# Reshaping a minibinder against a Solanum Rx N-terminal domain

The surface this binder covers is mostly helical, with leucines, isoleucines and phenylalanines lying beside lysine, arginine and asparagine side chains. It belongs to an Rx N-terminal domain-containing protein from Solanum, and the binder is a 79-residue minibinder.

Target sequence: MAYAALSSLMYTLEQLFKPNQSFVCPCSTQQHLQSLYQNLSALQDFLDDTTMDIETLKVVEKRIRNVVYKAEEEVDSSLRIIIQADCTEMREGACKFFEEELVKVEKIFFLLSLNLPSIFHTKNFKSII

Starting binder: DFKEELKKMSEDERIDLAMSLLSKAVKEKIPLSEEQLEVIRELSFQILPPDEEDDEEFRKQHDESMKEFGKKLNKMVSQ

Computed backbone of the complex, before any changes:
């Protein structure tokens, strides 16, 4: 289910916001995390409020679910590189790679949202541009 | 033929092209042409996983959403 997949990814992102986490993210990374979280929350709201017929909704949910699974794998993989870093230089490189992957995921979800009615968010669009 | 050229691009290249067209329109305050909007529309459609692609209902929904987006974007660029 797309709703459950979205919730799983959003939970992962929430762990990165918490002040008691051992992960220290740069301010730019935090901005991208917030933007991605807002986009995912908007997709969940869309799925809750949509009036699509059941045939169309099944296709939309499958496509959203597959994109979310791929994004979650990329986020989890890049986080593991940070956790496994042995030195400061490797950790800094892993954090930069994570931010680059996060920005790519943001762009993917923005472009996905163009497929859906009434989801465009001007604030999030400007942050990606 | 046009759509086939886009499919030959990598996913990263398609994402970069779409975002570049959007960024250029906003920064230069020049509305997107119908041809540019069609490129963005097709790239957005191709980002989804390559399953069951004979999906007319989803494509109709996508076309309508892109018309709304194009209007909103071009209005925003003109302000």
């Amino acid at each position: 289910m797309a709703y459950a997949a979205l919730s799983s990814l959003m939970y992962t992102l929430e762990q990165l916001f918490k002040p008691n986490q051992s992960f220290v993210c740069p301010c730019s990374t935090q901005q991208h995390l917030q933007s991605l979280y807002q986009n995912l929350s908007a997709l969940q709201d869309f799925l809750d409020d949509t009036t699509m017929d059941i045939e169309t909704l099944k296709v939309v949910e499958k496509r959203i679910r597959n994109v979310v699974y791929k994004a979650e794998e990329e986020v989890d993989s890049s986080l593991r590189i940070i956790i496994q870093a042995d030195c400061t230089e490797m950790r800094e490189g892993a954090c930069k790679f994570f931010e680059e992957e996060l920005v790519k995921v943001e762009k993917i979800f923005f472009l996905l949202s163009l497929n859906l009615p009434s989801i465009f968010h001007t604030k999030n669009f400007k942050s990606i541009i | 033929d046009f759509k086939e050229e886009l499919k030959k691009m990598s996913e990263d290249e398609r994402i970069d092209l779409a975002m570049s067209l959007l960024s250029k329109a906003v920064k230069e305050k020049i509305p997107l042409s119908e041809e540019q909007l069609e490129v963005i529309r097709e790239l957005s459609f191709q980002i989804l996983p390559p399953d069951e692609e004979d999906d007319e209902e989803f494509r109709k929904q996508h076309d309508e959403s892109m018309k709304e987006f194009g209007k909103k974007l071009n209005k925003m660029v003109s302000q």

All structures and outcomes here come from computation, not from experiment. Each trial makes substitutions in the binder and is compared with the running best, which at first is the starting design.

## Trial 1: I15A + L73G + M76T

I15A + L73G + M76T sharply decreases predicted affinity. Ile15, in the binder's second helix, rests against the target's Lys107, Ile108 and Leu111, while Leu73 and Met76, in the fourth, cover target Phe125. The variant has no reliable docked arrangement. Shrinking three hydrophobic side chains probably removes too much buried surface, though their shares cannot be separated.

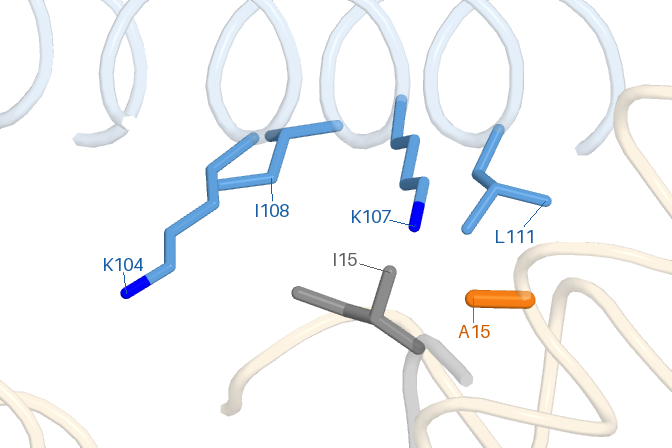
I15A near target Lys104, Lys107, Ile108 and Leu111, with the old side chain gray, the new one orange and target residues blue. The close-ups each come from a single predicted structure, whose polar contacts are dashed; the discussion ignores those that don't recur across predictions.

## Trial 2: D12T + I40T + F45N

D12T + I40T + F45N is predicted to be harmless. Binder Asp12 gives up its salt bridge to target Lys104, and Ile40 and Phe45, in the third helix, only graze the target to begin with. The binder shifts, and its Asp16 and Asp54 pair with target Lys107 and Lys62, which may compensate. The starting design stays.

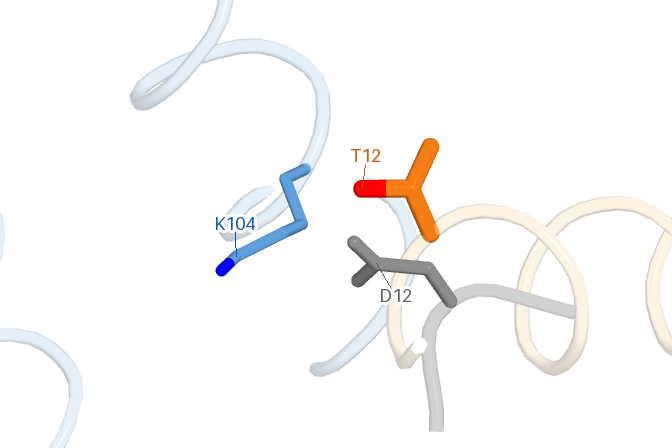
D12T beside target Lys104.

## Trial 3: E57R + E68S

With E57R + E68S, predicted affinity holds steady. In the fourth helix, Glu57 sits near the like charge of target Asp53, whereas arginine lies against target Glu55 and Val59. Ser68 drops a faint contact. Relieving the repulsion looks sensible, but it brings no net gain, and neither substitution is kept.

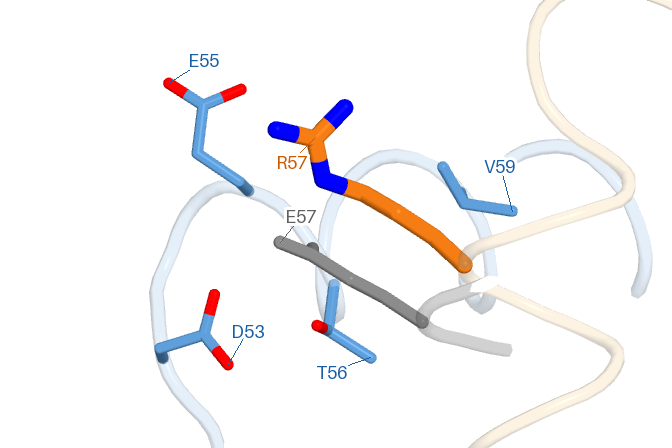
E57R among target Asp53, Glu55, Thr56 and Val59.

## Trial 4: L48Q + F58E + F69K

L48Q + F58E + F69K is predicted to be severely damaging. Binder Leu48 ends the third helix against target Arg63 and Leu112. In the fourth, Phe58 covers target Val59, Val60, Arg63 and Asn115, and Phe69 meets target Leu114 and Phe120. No convincing complex emerges, plausibly because polar groups are costly to bury against these largely nonpolar patches.

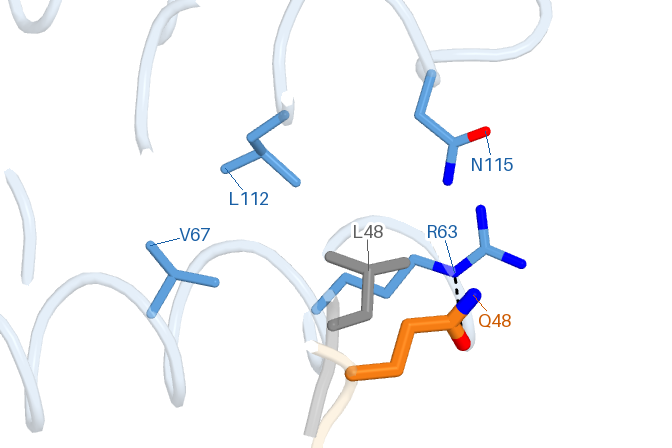
L48Q with target Arg63, Val67, Leu112 and Asn115.

## Trial 5: L22R + I40R

L22R + I40R comes out far behind in the prediction. Binder Leu22, in the second helix, leans on target Phe125, and Ile40 brushes target Leu114. The variant cannot be placed with confidence. Two long, charged side chains likely fit poorly beside this greasy surface, although either could be the main problem.

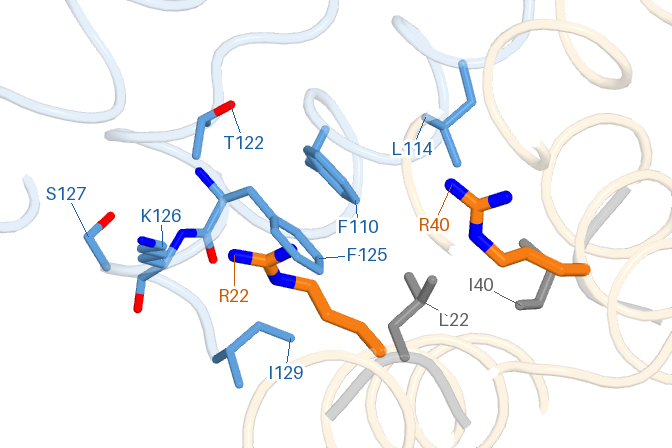
L22R + I40R near target Phe110, Leu114 and Phe125, with the variant laid onto the earlier design's pose.

## Trial 6: E52D + E57R + K72E

The prediction finds E52D + E57R + K72E tolerated, with no gain. In the binder's loop, the shorter Asp52 preserves the salt bridge to target Lys62. Arg57 now pairs with target Asp53, and position 72 skims target Phe120 with either charge. Even a new salt bridge leaves the starting design as the running best.

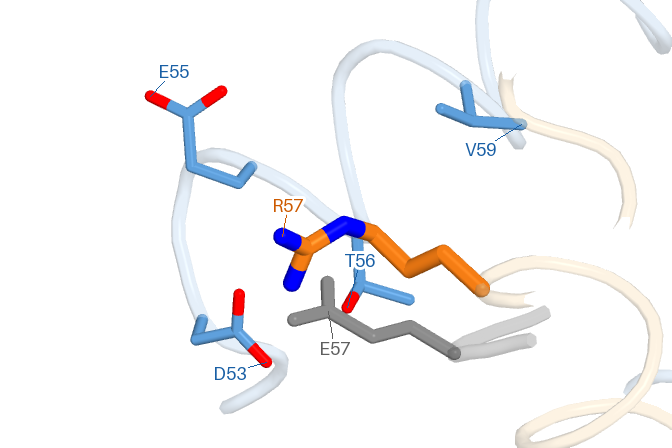
E57R alongside target Asp53, Glu55, Thr56 and Val59.

## Trial 7: E11D + D51E

E11D + D51E leaves predicted affinity about where it was. Shortening Glu11 in the second helix breaks its salt bridge to target Lys70, and lengthening loop residue Asp51 breaks another to target Lys62. These pairs seem dispensable, perhaps because water competes well for their charges. Nothing is carried forward.

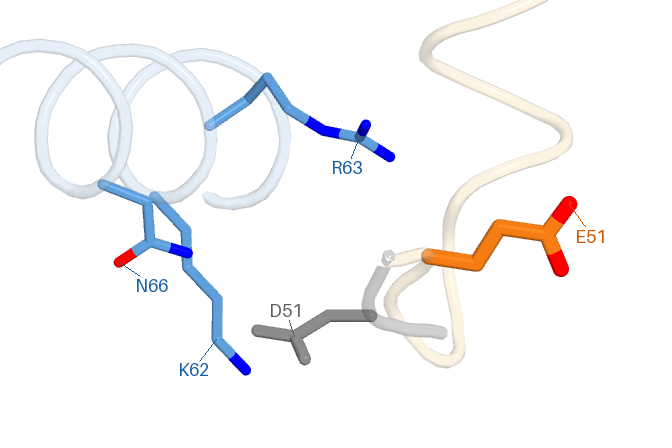
D51E near target Lys62, Arg63 and Asn66.

## Trial 8: A18K + E52M

Predicted affinity decreases steeply with A18K + E52M, and no dependable binding position is found. Binder Ala18 fits against target Leu111 from the second helix, where a lysine would probably be crowded and poorly hydrated. Met52 also lacks the charge that pairs Glu52 with target Lys62, so both may contribute.

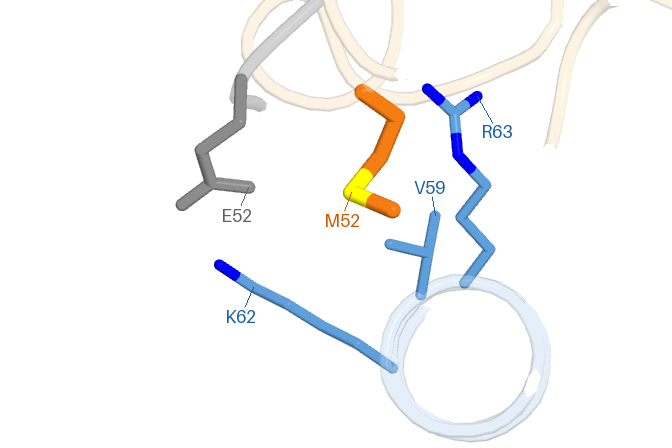
E52M near target Val59, Lys62 and Arg63, with the variant laid onto the earlier design's pose.

## Trial 9: E11R + M76E

E11R + M76E increases predicted affinity and becomes the running best. Binder Glu76 trades methionine's contact with target Phe125 for packing on target Thr122 and a salt bridge to Lys126. Arg11 gives up the bridge to target Lys70 and only brushes that residue, Glu74 and Ile108. Binder Asp16 also pairs with target Lys107. Better charge matching may explain the gain, but neither substitution is tested alone.

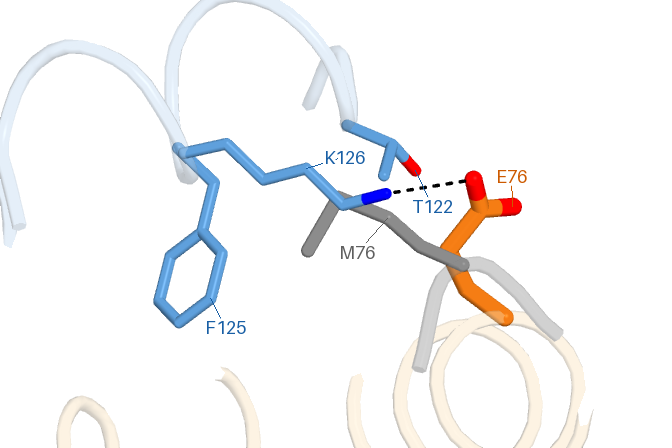
M76E beside target Thr122, Phe125 and Lys126.

## Trial 10: Q61D + K72R

Q61D + K72R comes out level in the prediction. Both positions lie in the fourth helix and have little hold on the target in the running best. Asp61 now touches target Val59, and Arg72 hydrogen-bonds to target His121. The added contacts bring no apparent benefit, and the pair is dropped.

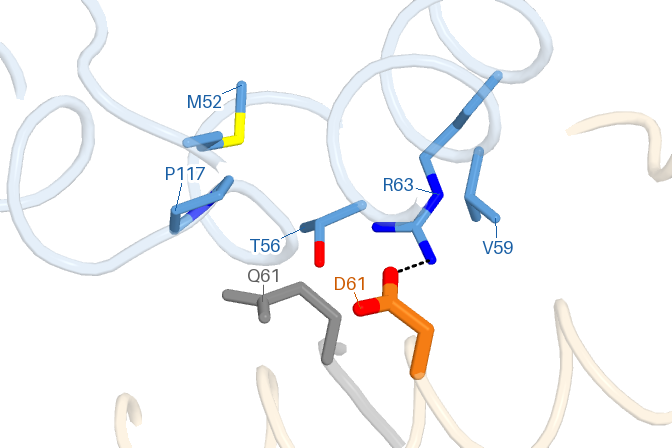
Q61D with target Met52, Thr56, Val59, Arg63 and Pro117.

## Trial 11: S23N + E57I + Q61N

S23N + E57I + Q61N is predicted to be harmful. Binder Asn23 loses serine's contact with target Ile129, Ile57 exchanges a hydrogen bond to target Thr56 for packing on Glu55 and Val59, and Asn61 makes no lasting contact. Binder Ala18 also leaves target Leu111, while Leu22 and Val26 leave target Phe125. That loosening along the second helix may account for the decline.

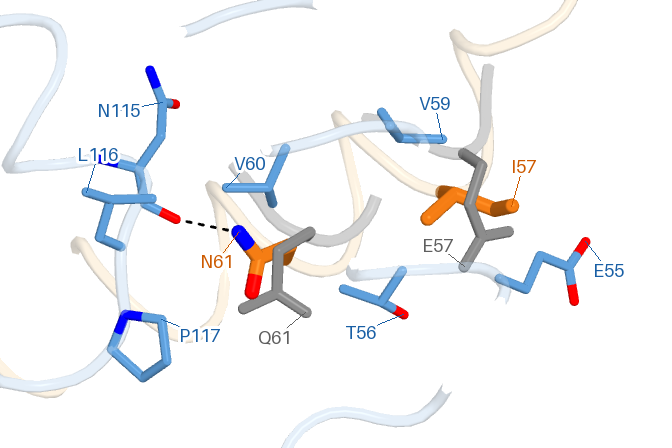
Q61N and E57I near target Glu55, Thr56, Val59, Asn115 and Pro117.

## Trial 12: D12S + E76G

Predicted affinity is essentially unchanged by D12S + E76G, which is not kept. Binder Ser12 replaces the salt bridge to target Lys104 with a hydrogen bond, and Gly76 abandons target Thr122 and Lys126 entirely. This argues against the Glu76 salt bridge being essential to the earlier gain.

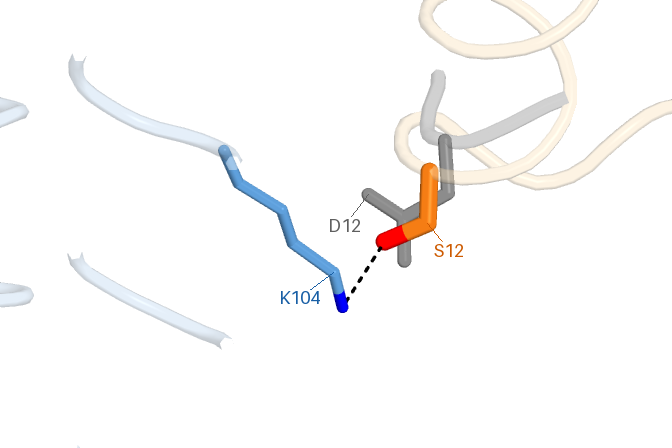
D12S next to target Lys104.

## Trial 13: P49Y + Q61S + L73F

P49Y + Q61S + L73F is predicted to be strongly advantageous, and all three join the running best. In the binder's loop, Pro49 touches target Val67, whereas Tyr49 lies against target Arg63 and Asn66 and hydrogen-bonds to Asn115. Ser61 hydrogen-bonds to target Arg63, including through backbone, where glutamine makes only glancing contacts. Phe73 turns leucine's light touch on target Phe125 into proper packing.

Nearby, binder Leu48 reaches target Ile108, and Glu52 hydrogen-bonds to target Asn66. A polar network at one site and aromatic packing at another plausibly work together, but the credit belongs to the trio.

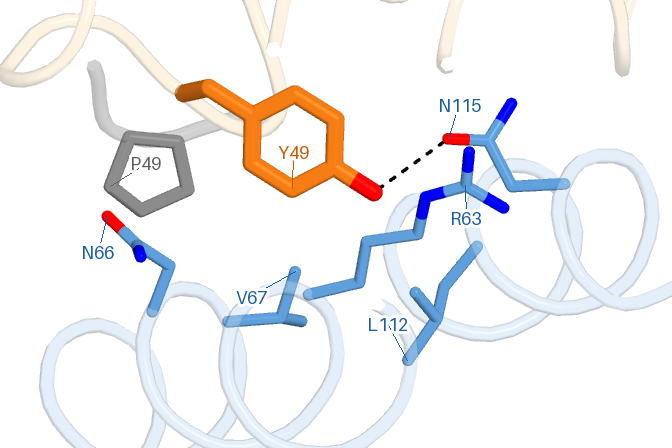
P49Y among target Arg63, Asn66, Val67, Leu112 and Asn115.

## Trial 14: F58L + E76M

F58L + E76M falls behind in the prediction. Binder Phe58 spans target Lys62 and Arg63, but leucine reaches only Arg63. Met76 improves packing on target Thr122 and Phe125, yet binder Glu52 loses its bridge to target Lys62, and Tyr49 switches its hydrogen bond from target Asn115 to Arg63. The smaller side chain at 58 may unsettle this network, though restoring methionine could also matter.

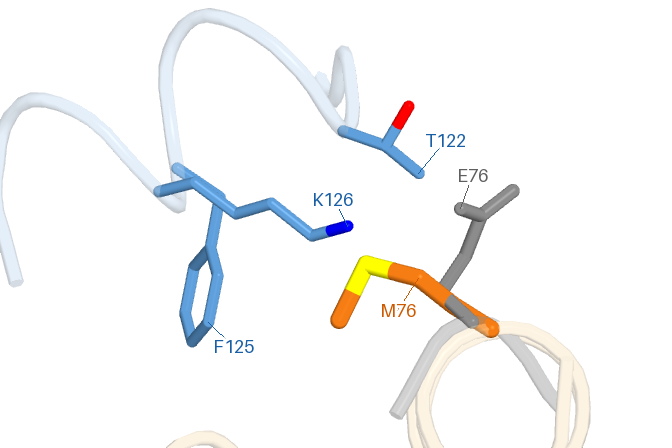
E76M near target Thr122, Phe125 and Lys126.

## Trial 15: V26S + Y49L + F73L

V26S + Y49L + F73L causes a large decrease in predicted affinity. Binder Leu49 retains target Arg63 but loses Asn66 and the hydrogen bond to Asn115. Ser26, in the second helix, moves from target Ile129 to Phe125, which Leu73 still contacts. Losing tyrosine's reach is a plausible cause, alongside the smaller hydrophobic surface at the other two positions.

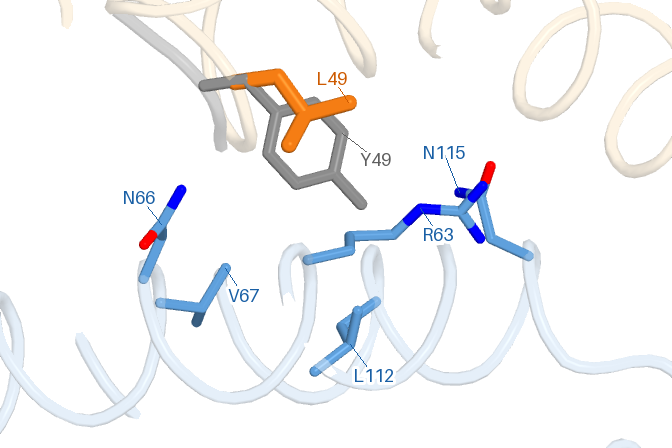
Y49L with target Arg63, Asn66, Val67, Leu112 and Asn115.

## Trial 16: L22N + S23D + Y49F

The prediction marks L22N + S23D + Y49F as very harmful. Binder Phe49 keeps the ring but lacks the hydroxyl, and like leucine it holds only target Arg63. That suggests the hydrogen bond to target Asn115 matters. However, Asn22 also puts a polar amide against target Phe110, and Asp23 adds a charge without a partner, so the hydroxyl's role is not isolated.

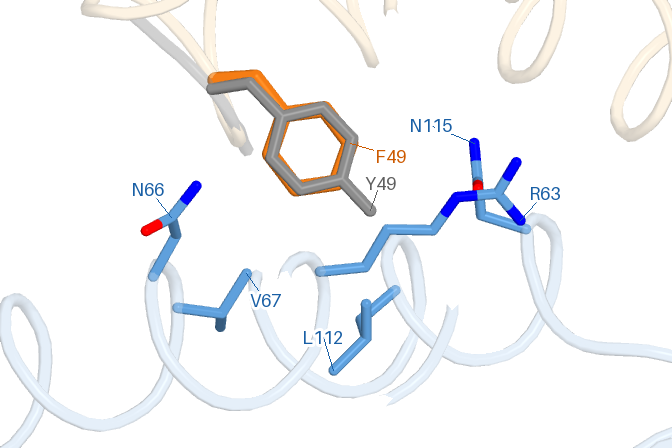
Y49F beside target Arg63, Asn66, Val67, Leu112 and Asn115.

## Trial 17: R11H + S61Y + F73V

R11H + S61Y + F73V decreases predicted affinity by a wide margin. In the running best, binder Arg11 forms a salt bridge with target Glu74, which histidine does not. Tyr61 rests on target Thr56 and forfeits serine's hydrogen bonds to Arg63. Val73 still touches target Phe125 and adds Phe120, but binder Leu48 loses target Val67 and Ile108. The bulky tyrosine may disturb the fit, though any of the three could contribute.

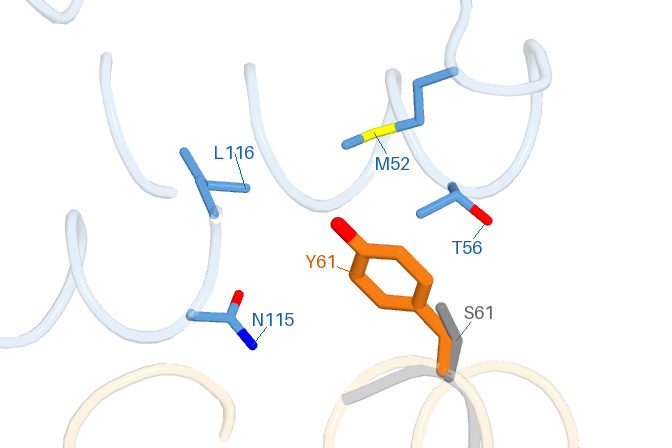
S61Y near target Met52, Thr56, Asn115 and Leu116, with the old binder laid onto the new pose.

## Trial 18: I15G + F69L

I15G + F69L is predicted to be highly damaging. Binder Gly15 loses isoleucine's packing on target Lys107 and Ile108, and glycine also tends to weaken helices. Leu69 keeps target Leu114 and Phe125 but trades Phe120 for His121. Both variants that shrink position 15 fare badly, which suggests a need for bulk there, although neither changes it alone.

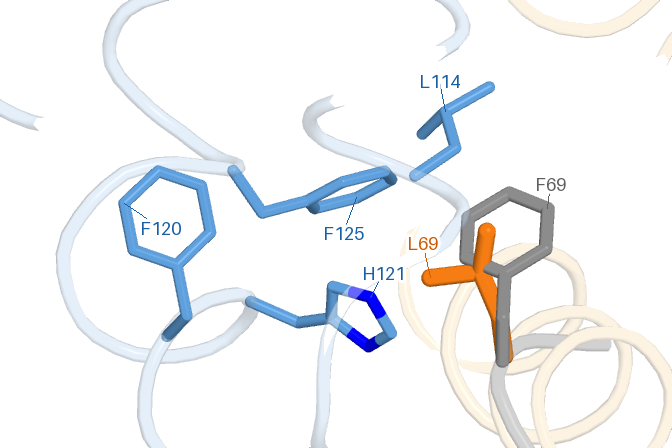
F69L among target Leu114, Phe120, His121 and Phe125.

## The final design

The best design overall comes from trial 13 and carries E11R + P49Y + Q61S + L73F + M76E. Its interface is modelled with confidence, and it comes out far ahead of the start in the prediction.

Final binder: DFKEELKKMSRDERIDLAMSLLSKAVKEKIPLSEEQLEVIRELSFQILYPDEEDDEEFRKSHDESMKEFGKKFNKEVSQ

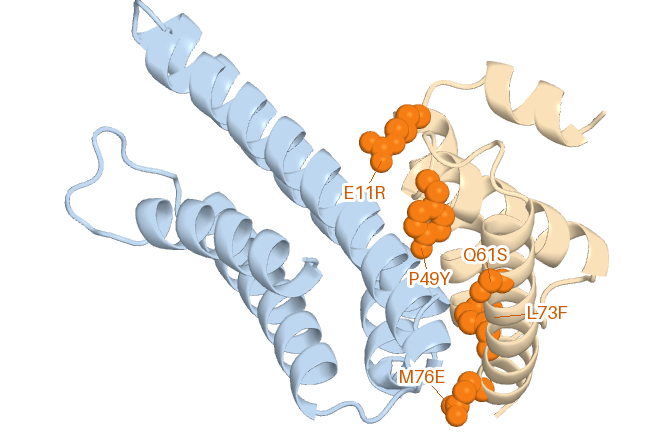
The whole final complex, with the target pale blue, the binder pale orange and the side chains that differ from the start as orange spheres.

## What this target wants

The predictions favor continuous hydrophobic cover. Binder Ile15, Ala18, Met19, Ile47 and Leu48 surround target Ile108 and Leu111, with nonpolar bulk apparently preferred at 15 and 48 and a small side chain at 18. Phenylalanines at binder positions 69 and 73 suit the patch formed by target Leu114, Phe120 and Phe125.

Around target Lys62, Arg63, Asn66 and Asn115, they favor rings combined with hydrogen bonding: binder Tyr49 with its hydroxyl, Phe58, a compact Ser61 and an acid at 52. Binder Arg11 complements target Glu74, while positions 12, 51, 57, 72 and 76 appear more forgiving, and extra polar contacts there do not reliably help.

Because substitutions come in groups, these preferences are inferences. The predictions argue against shrinking the hydrophobic anchors, placing charged or strongly polar side chains at binder positions 18, 22, 48, 58 or 69, and disrupting the hydrogen bonds to target Arg63 and Asn115.